Designing a minibinder against a Burkholderia desuccinylase/aspartoacylase domain protein

The starting design is a 94-residue minibinder that lays a strand and two helices against its target, a succinylglutamate desuccinylase/aspartoacylase domain-containing protein from Burkholderia. All structures and outcomes here are computer predictions, untested by experiment.

Target sequence: MISSADSGRDAAWLDDFLALTLAGGTPPAHAGECAAHAVRWRWLGDGLLQFEPVDATRRMQSVLVSAGVHGDESAPIELLSMLVRDIAHGALPLRCRLLVALGNPGAMRAGERYLDDDLNRLFGGRHAPLATSREAPRAAQLEAAASAFFATAGRARG

Starting design: GLNLFVFIDMSPSGDITIAFMYIKDLSAIKKEVNKAWAEFAEEEEEEKKKKKKKGLSSDEQMKKYYKILKKILTADDLTKEDLEEIKEAIKKIN

Folding the sequences together gives this model.
């Protein structure tokens, strides 16, 4: 019995990263390849998706692209979802490490600009005094994810 | 190569803005990243106050911003000169 046909569909959600995020979904796999095995991807959590070319024999630029810090800003959010799809299909031949960050997925799911506090105002550690804000842990998460992403910038693959 | 932080936002009026800055000091990455996040918030506030003449529709802005992102993401080596050219192109979109 041939068991082959659907094993590659573990990443079908890359066709609509926004739909996954709006559903609050966790993809079936957290890492894989796309674009005919030319690009490696890693899902880092709600609204956080990293890409890099499989051929990493050269030093590459690292680019973080963020949208949706305000959850009701649909056009930039849709732009990033379209970017993800085009990278996944190979229509955009990615030449850098990329972190795609949808800023406030909780607010996006609610259709609101923000839930408790404007996420924009909480960066730079300003989230620490707002213990009850749902945006506070998100700001911390975004700061940590961006720091981790750039901490590996420029490292050669061993 | 350059390490870029690109931020895309939309005003309540529907104007779409894109801003970016590079991360220079890898020995202080956490500080540089936190500063980048905070500076984008300040730029958003300044753009809201400018209340502008309308140039391009949201759809036209999105097409041009996608082209700029594609240029950034498909380049082997962006220079500071490339970045300045991109910043000038963004001014015409806004």
């Amino acid at each position: 019995m041939i068991s082959s046909a659907d094993s590659g569909r573990d990443a079908a959600w890359l066709d609509d990263f926004l739909a996954l995020t709006l559903a609050g979904g966790t993809p079936p796999a957290h890492a894989g390849e796309c674009a005919a095995h030319a690009v490696r991807w890693r899902w880092l959590g709600d609204g956080l998706l990293q890409f890099e070319p499989v051929d990493a024999t050269r030093r590459m630029q690292s680019v973080l692209v963020s949208a949706g810090v305000h959850g009701d800003e649909s056009a930039p959010i849709e732009l990033l979802s379209m970017l993800v799809r085009d990278i996944a299909h190979g229509a955009l031949p990615l030449r850098c490490r990329l972190l795609v960050a949808l800023g406030n997925p909780g607010a996006m799911r609610a259709g609101e600009r923000y839930l408790d506090d404007d996420l924009n105002r909480l960066f730079g550690g300003r989230h620490a005094p707002l213990a009850t804000s749902r945006e506070a842990p998100r700001a911390a998460q975004l700061e940590a994810a961006a720091s981790a992403f750039f901490a590996t910038a420029g490292r050669a693959r061993g | 190569g350059l390490n870029l932080f690109v931020f895309i936002d939309m005003s309540p009026s529907g104007d779409i803005t894109i801003a970016f800055m590079y991360i220079k000091d890898l020995s202080a990455i956490k500080k540089e990243v936190n500063k980048a996040w905070a500076e984008f918030a300040e730029e958003e506030e300044e753009e809201k106050k400018k209340k502008k003449k309308k140039g391009l529709s949201s759809d036209e802005q999105m097409k041009k911003y996608y082209k700029i992102l594609k240029k950034i993401l498909t380049a082997d080596d962006l220079t500071k000169e490339d970045l300045e050219e991109i910043k000038e192109a963004i001014k015409k979109i806004n």

The binder's first strand pairs with the target's strand through backbone hydrogen bonds to target S62, L64 and S66. Its first helix covers target F123, L142, A146 and F150, while its second rests on target L79, L83 and L92. Every substitution is made in the binder, and each design is compared with the template, the best design so far.

1. What do G1H, N3W and L69M do to the starting design? Expected binding is about the same, so the template stays. At the binder's tip, H1 settles against target R59 and Q61, and the large W3 keeps asparagine's contact with target F150 while reaching A153. In the second helix, M69 trades target L79 for L83. Contacts lapse elsewhere, perhaps offsetting these additions.

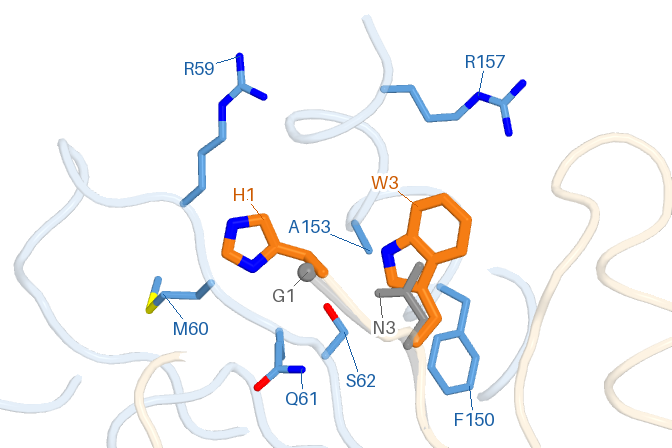
N3W and G1H near target R59, Q61, F150 and A153, with old side chains gray, new ones orange and target residues blue. In every panel, a dashed line is a polar contact in that particular model; the discussion ignores those that don't recur across predictions.

2. How do N34I, M62L and L69V fare? The design is expected to bind about as well as the template and is set aside. The helix residues I34 and L62 keep their predecessors' partners, while the shorter V69 leaves target V65 and L79 for L83. The binder shifts, and its L2 and L4 lose backbone bonds to target S62.

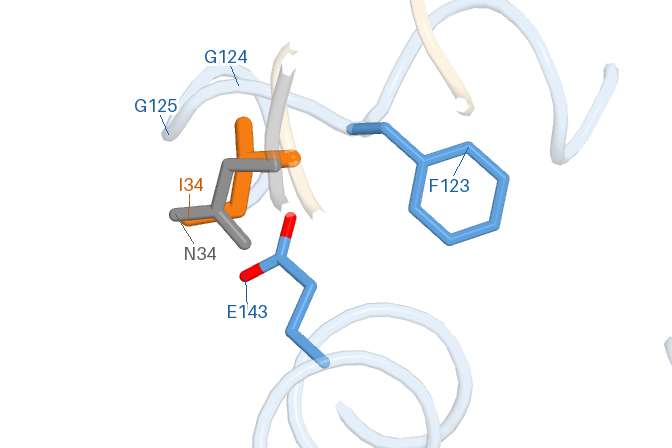
N34I beside target F123, G124 and E143.

3. What follows from L4R, I16L and E44M? Expected strength again changes little, and the template is retained. The binder repositions, with strand residue R4 hydrogen bonding to target Q61 in place of leucine's backbone pairing. In the first helix, M44 gives up glutamate's hydrogen bonds and salt bridge but also removes a negative charge near target E73, a possibly even exchange. L16 makes no lasting contact.

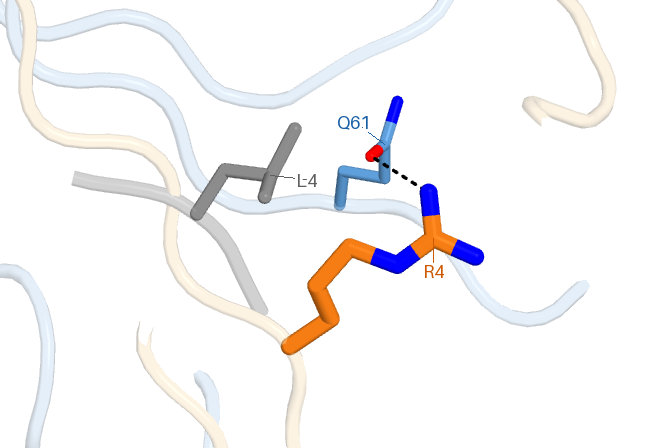
L4R beside target Q61.

4. And F5V with W37F? This design is expected to be a stronger binder and becomes the template. Strand residue V5 keeps target L64 and adds F150. In the first helix, F37 gives up tryptophan's contact with target S66, keeps F123 and L142, and adds E143 and A146. Smaller nonpolar groups may let strand and helix seat better, though neither substitution can be credited alone.

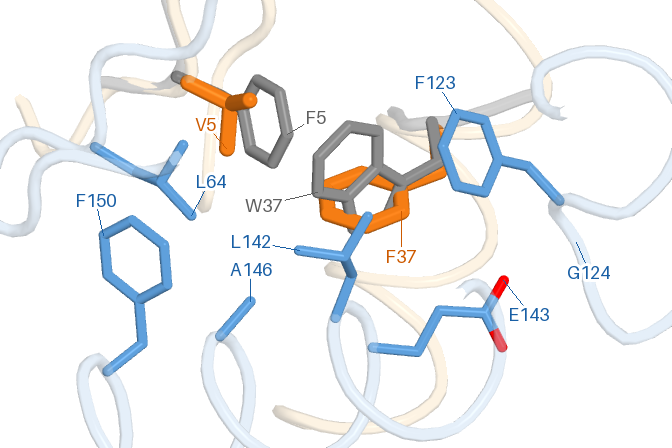
W37F and F5V among target L64, F123, L142, E143, A146 and F150.

5. What happens with V6I and F37Q? A much weaker binder is expected, and both are dropped. Strand residue I6 preserves valine's contacts and adds target V63. Of the ring's partners, Q37 keeps only target F123. The likelier cause is the glutamine, a polar amide that covers a greasy patch poorly.

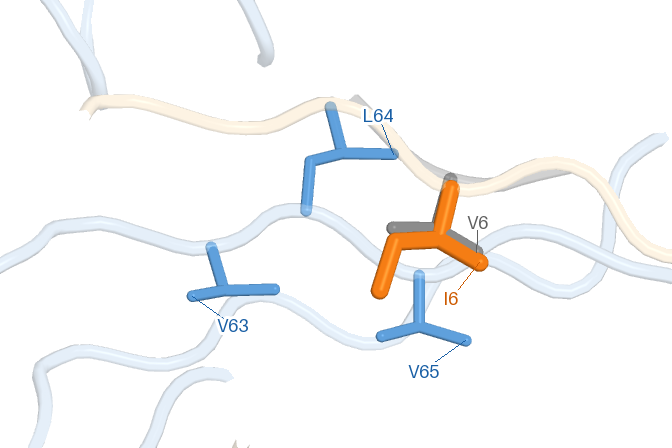
V6I beside target V63, L64 and V65.

6. How does V6I do alongside D9Q and K30P? The result is expected to be a stronger binder, and all three enter the template. I6 again adds target V63. Further along the strand, Q9 loses aspartate's hydrogen bond to target H70 but removes its charge from beside target E73. Helix residue P30, like the lysine, only grazes target S147. Better packing and less repulsion are both plausible contributors.

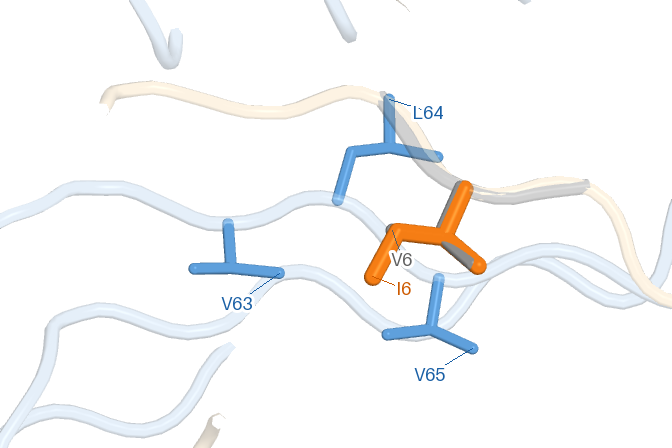
V6I with target V63, L64 and V65.

7. What comes of N3R and A41E? The design is expected to be a far weaker binder, leaving the template unchanged. R3 still touches target F150 but loses the hydrogen bond that the template's asparagine makes to the backbone of target S62. In the first helix, E41 forms a salt bridge with target R121, where alanine had little contact. A new charge pair evidently does not guarantee a gain.

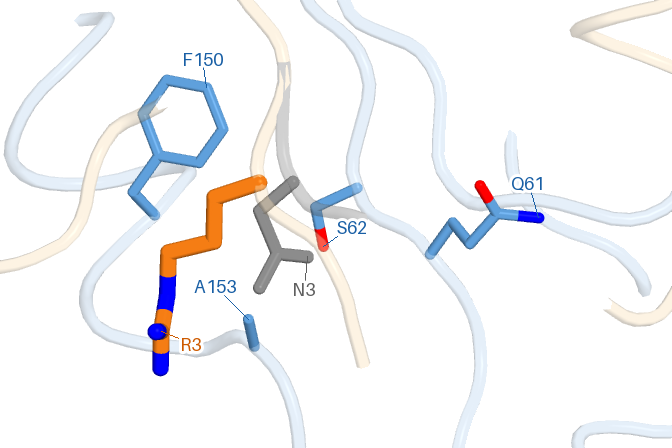
N3R near target Q61, S62, F150 and A153.

8. How about F37Q, A41E and A75D? Expected binding is much weaker, and none is kept. Q37 abandons the ring's patch for target N120, to which E41 also hydrogen bonds. The binder's loop residue D75, like the alanine, hardly meets the target. Polar contacts seem a poor replacement for the buried ring.

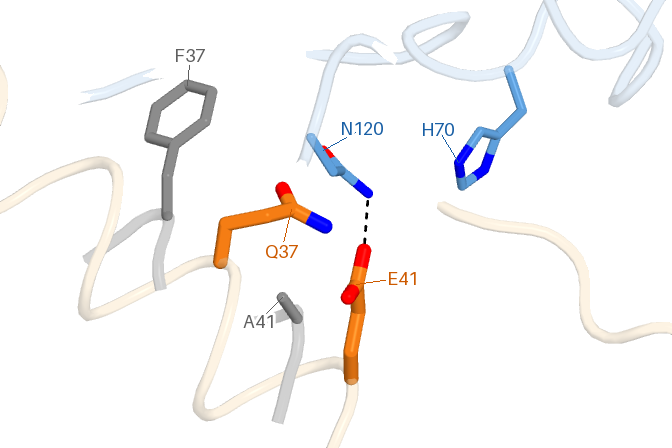
F37Q and A41E near target H70 and N120.

9. What is the effect of L26F, I29R and L78E, all in binder loops? This too is expected to be a far weaker binder and is discarded. F26 keeps target A153 and adds G154. However, R29 loses isoleucine's hold on target S147, F150 and A151, and E78 loses a backbone hydrogen bond to target Q61. Both charged replacements disengage, which probably outweighs the ring's added reach.

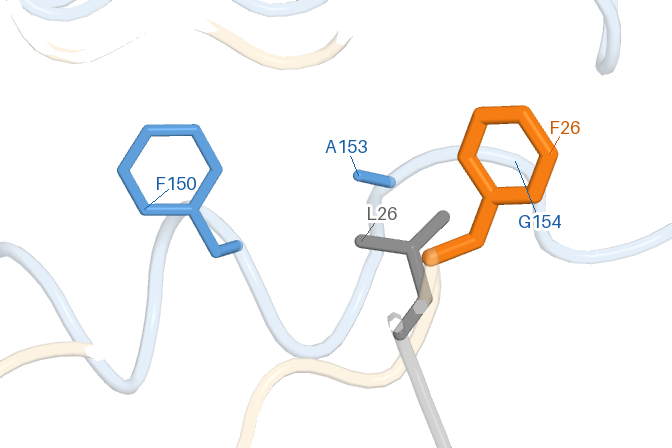
L26F beside target F150, A153 and G154.

10. Where do L4K, M10F and A75I lead? They give what is expected to be a weaker binder, so the template holds. K4 loses its backbone bond to target L64. At the strand's other end, F10 leaves target E73, bonds to the backbone of target S66 and touches A67, P76 and L79. This suggests that the strand has slid along its partner. I75 stays peripheral.

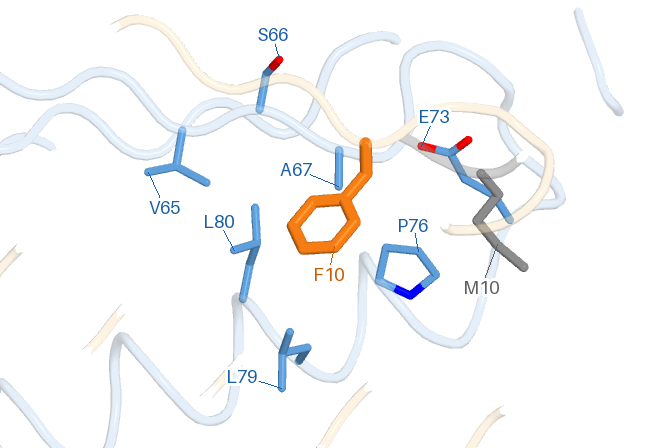
M10F among target S66, A67, E73, P76 and L79.

11. What does N3R do together with V33I? The pair is expected to make a much weaker binder and is not adopted. R3 bonds to the backbone of target F150 instead of S62, and helix residue I33 keeps target A146 but loses F150. The binder moves, and its strand pairs out of its former register. Both designs with R3 lose the asparagine's bond, which may help hold the strand in place.

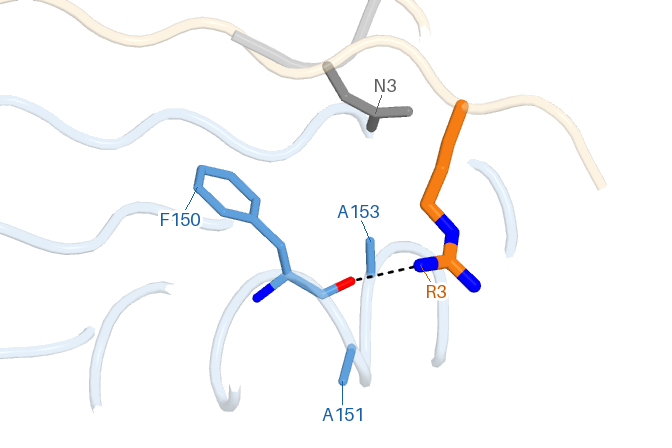
N3R near target F150, A151 and A153.

12. How do I6T, F40Y and A75I turn out? A far weaker binder is expected, and the template remains. The strand slips, with T6 pairing with target S62 and L64 instead of L64 and S66, and losing isoleucine's contact with target V65. Threonine's hydroxyl may suit that nonpolar site poorly. In the first helix, Y40 loses phenylalanine's contact with target F123, while I75 contributes little contact.

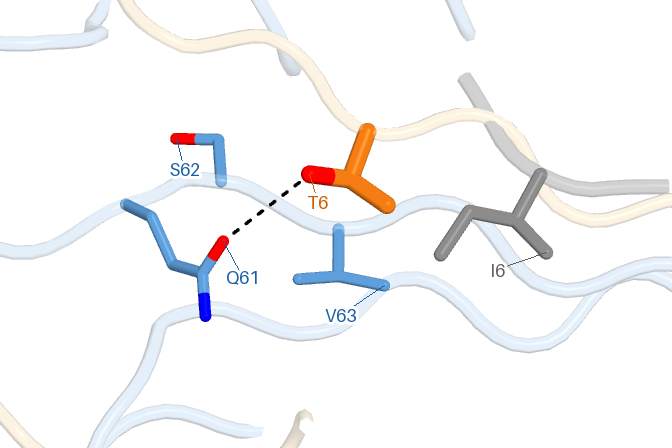
I6T beside target Q61, S62 and V63.

13. What about G1P and V33L? This design is expected to be a weaker binder and goes no further. P1 rests against target R59, M60 and Q61, where glycine hardly touched. L33 leaves valine's place on target A146 and F150 for F123 and E143, suggesting that the longer side chain fits the original site poorly.

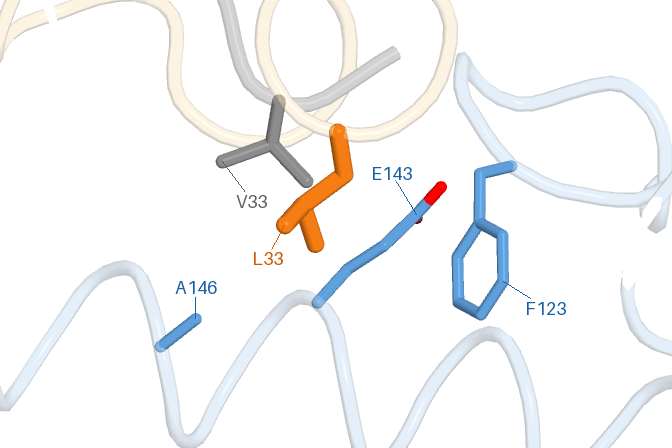
V33L near target F123, E143 and A146.

14. What results from L4K, F7M and Y66K? Expected binding is weaker, so these are left behind. K4 keeps its backbone pairing and adds a hydrogen bond to target Q61. Its strand neighbor M7 loses the ring's contact with target V69 and only brushes S66. In the second helix, K66 keeps target L79 but loses L83 and tyrosine's hydrogen bond to target D86. Removing the rings is the likelier cost.

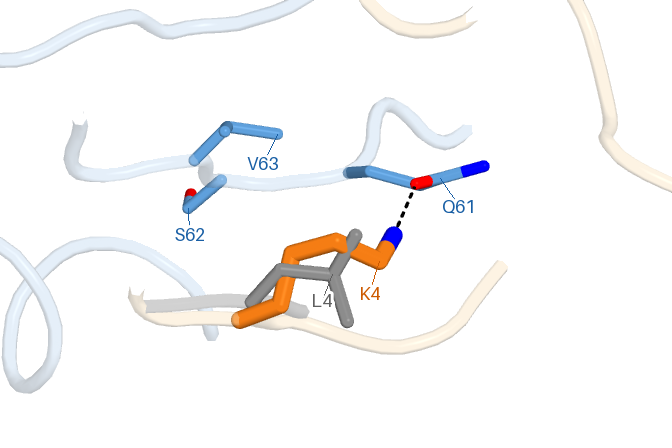
L4K beside target Q61, S62 and V63.

15. How does the template respond to N3T, M10S and F40L? The design is expected to be a much weaker binder and is passed over. T3 loses the bond to target S62, the small S10 keeps target P76 but loses E73, and L40 no longer reaches target F123. Each gives something up, so the decline cannot be assigned to just one.

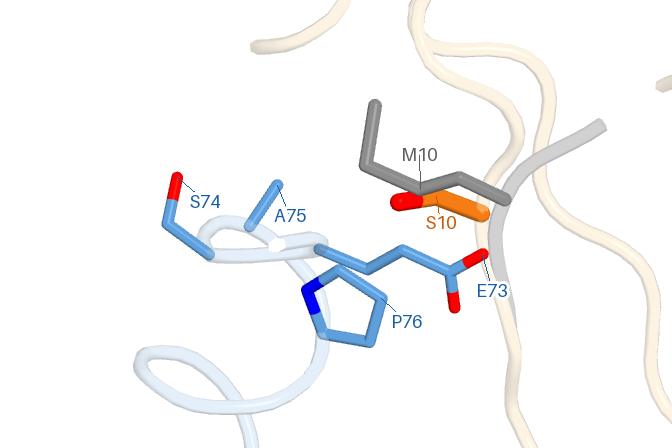
M10S near target E73, A75 and P76.

16. What do I16Y, F37Q and M62K produce? Once more a far weaker binder is expected, and the template stands. On the second strand, Y16 gains a hydrogen bond to target A75 and contact with P76. The second helix's K62 leaves target A75 for L79 and a salt bridge with target E78. Q37 again deserts the nonpolar patch for target N120. Its poor showing with different companions points to the lost ring.

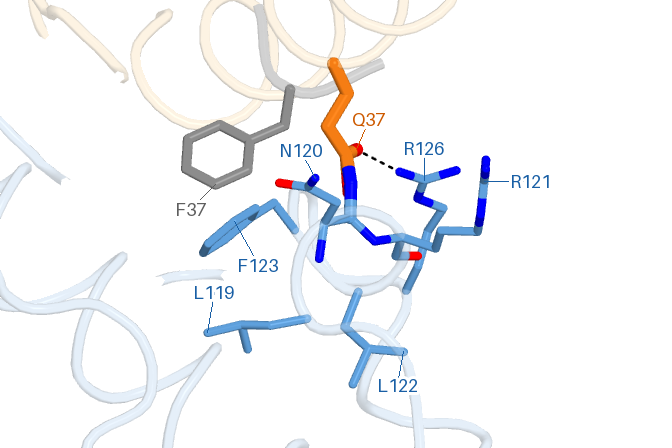
F37Q near target N120, F123 and R126.

17. What is the outcome of V33L with S58V? It is expected to be a weaker binder, and neither is carried forward. In the second helix, V58 only skims target A75, as serine did. L33 again trades target A146 and F150 for F123 and E143, strengthening the inference that leucine is a poor fit here.

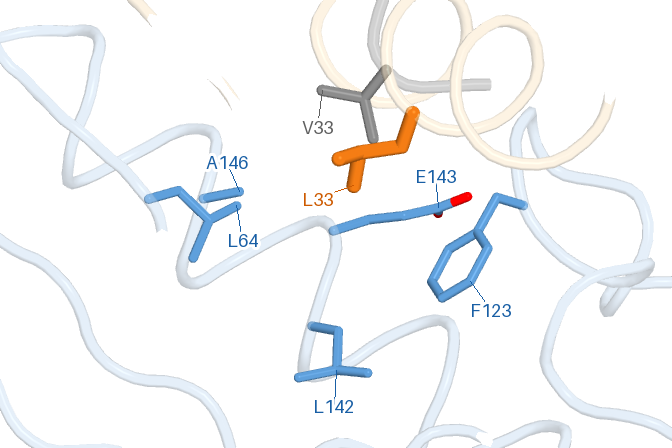
V33L among target F123, L142, E143 and A146.

The best design overall is design 6, carrying F5V, V6I, D9Q, K30P and W37F. It is expected to be a far stronger binder than the start, and its interface is predicted with confidence.

Final design: GLNLVIFIQMSPSGDITIAFMYIKDLSAIPKEVNKAFAEFAEEEEEEKKKKKKKGLSSDEQMKKYYKILKKILTADDLTKEDLEEIKEAIKKIN

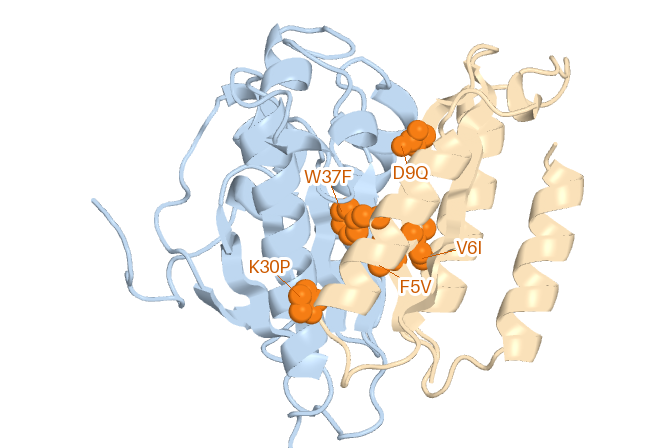
The final complex, with the target pale blue, the binder pale orange and side chains that differ from the start as orange spheres.

The predictions favor a binder whose positions 4, 6 and 8 pair with the backbone of target S62, L64 and S66. Along that strand they favor asparagine at 3 for its hydrogen bond, branched nonpolar residues at 5, 6 and 8, phenylalanine at 7, neutral glutamine at 9 near target E73, and methionine at 10.

The target's surface around F123, L142, A146 and F150 appears to want closely fitted nonpolar groups from the binder: isoleucine at 29, valine at 33, and phenylalanine at 37 and 40. On the other side, binder Y66 covers target L79 and L83 while bonding to D86. Binder L73 and D76, never varied, supply nonpolar packing and a salt bridge to target R95.

Because substitutions came in groups, the firmest warnings are the repeated ones. The predictions disfavor glutamine at binder position 37, leucine at 33 and arginine at 3, and they give no support to trading fitted nonpolar contacts for new salt bridges or hydrogen bonds.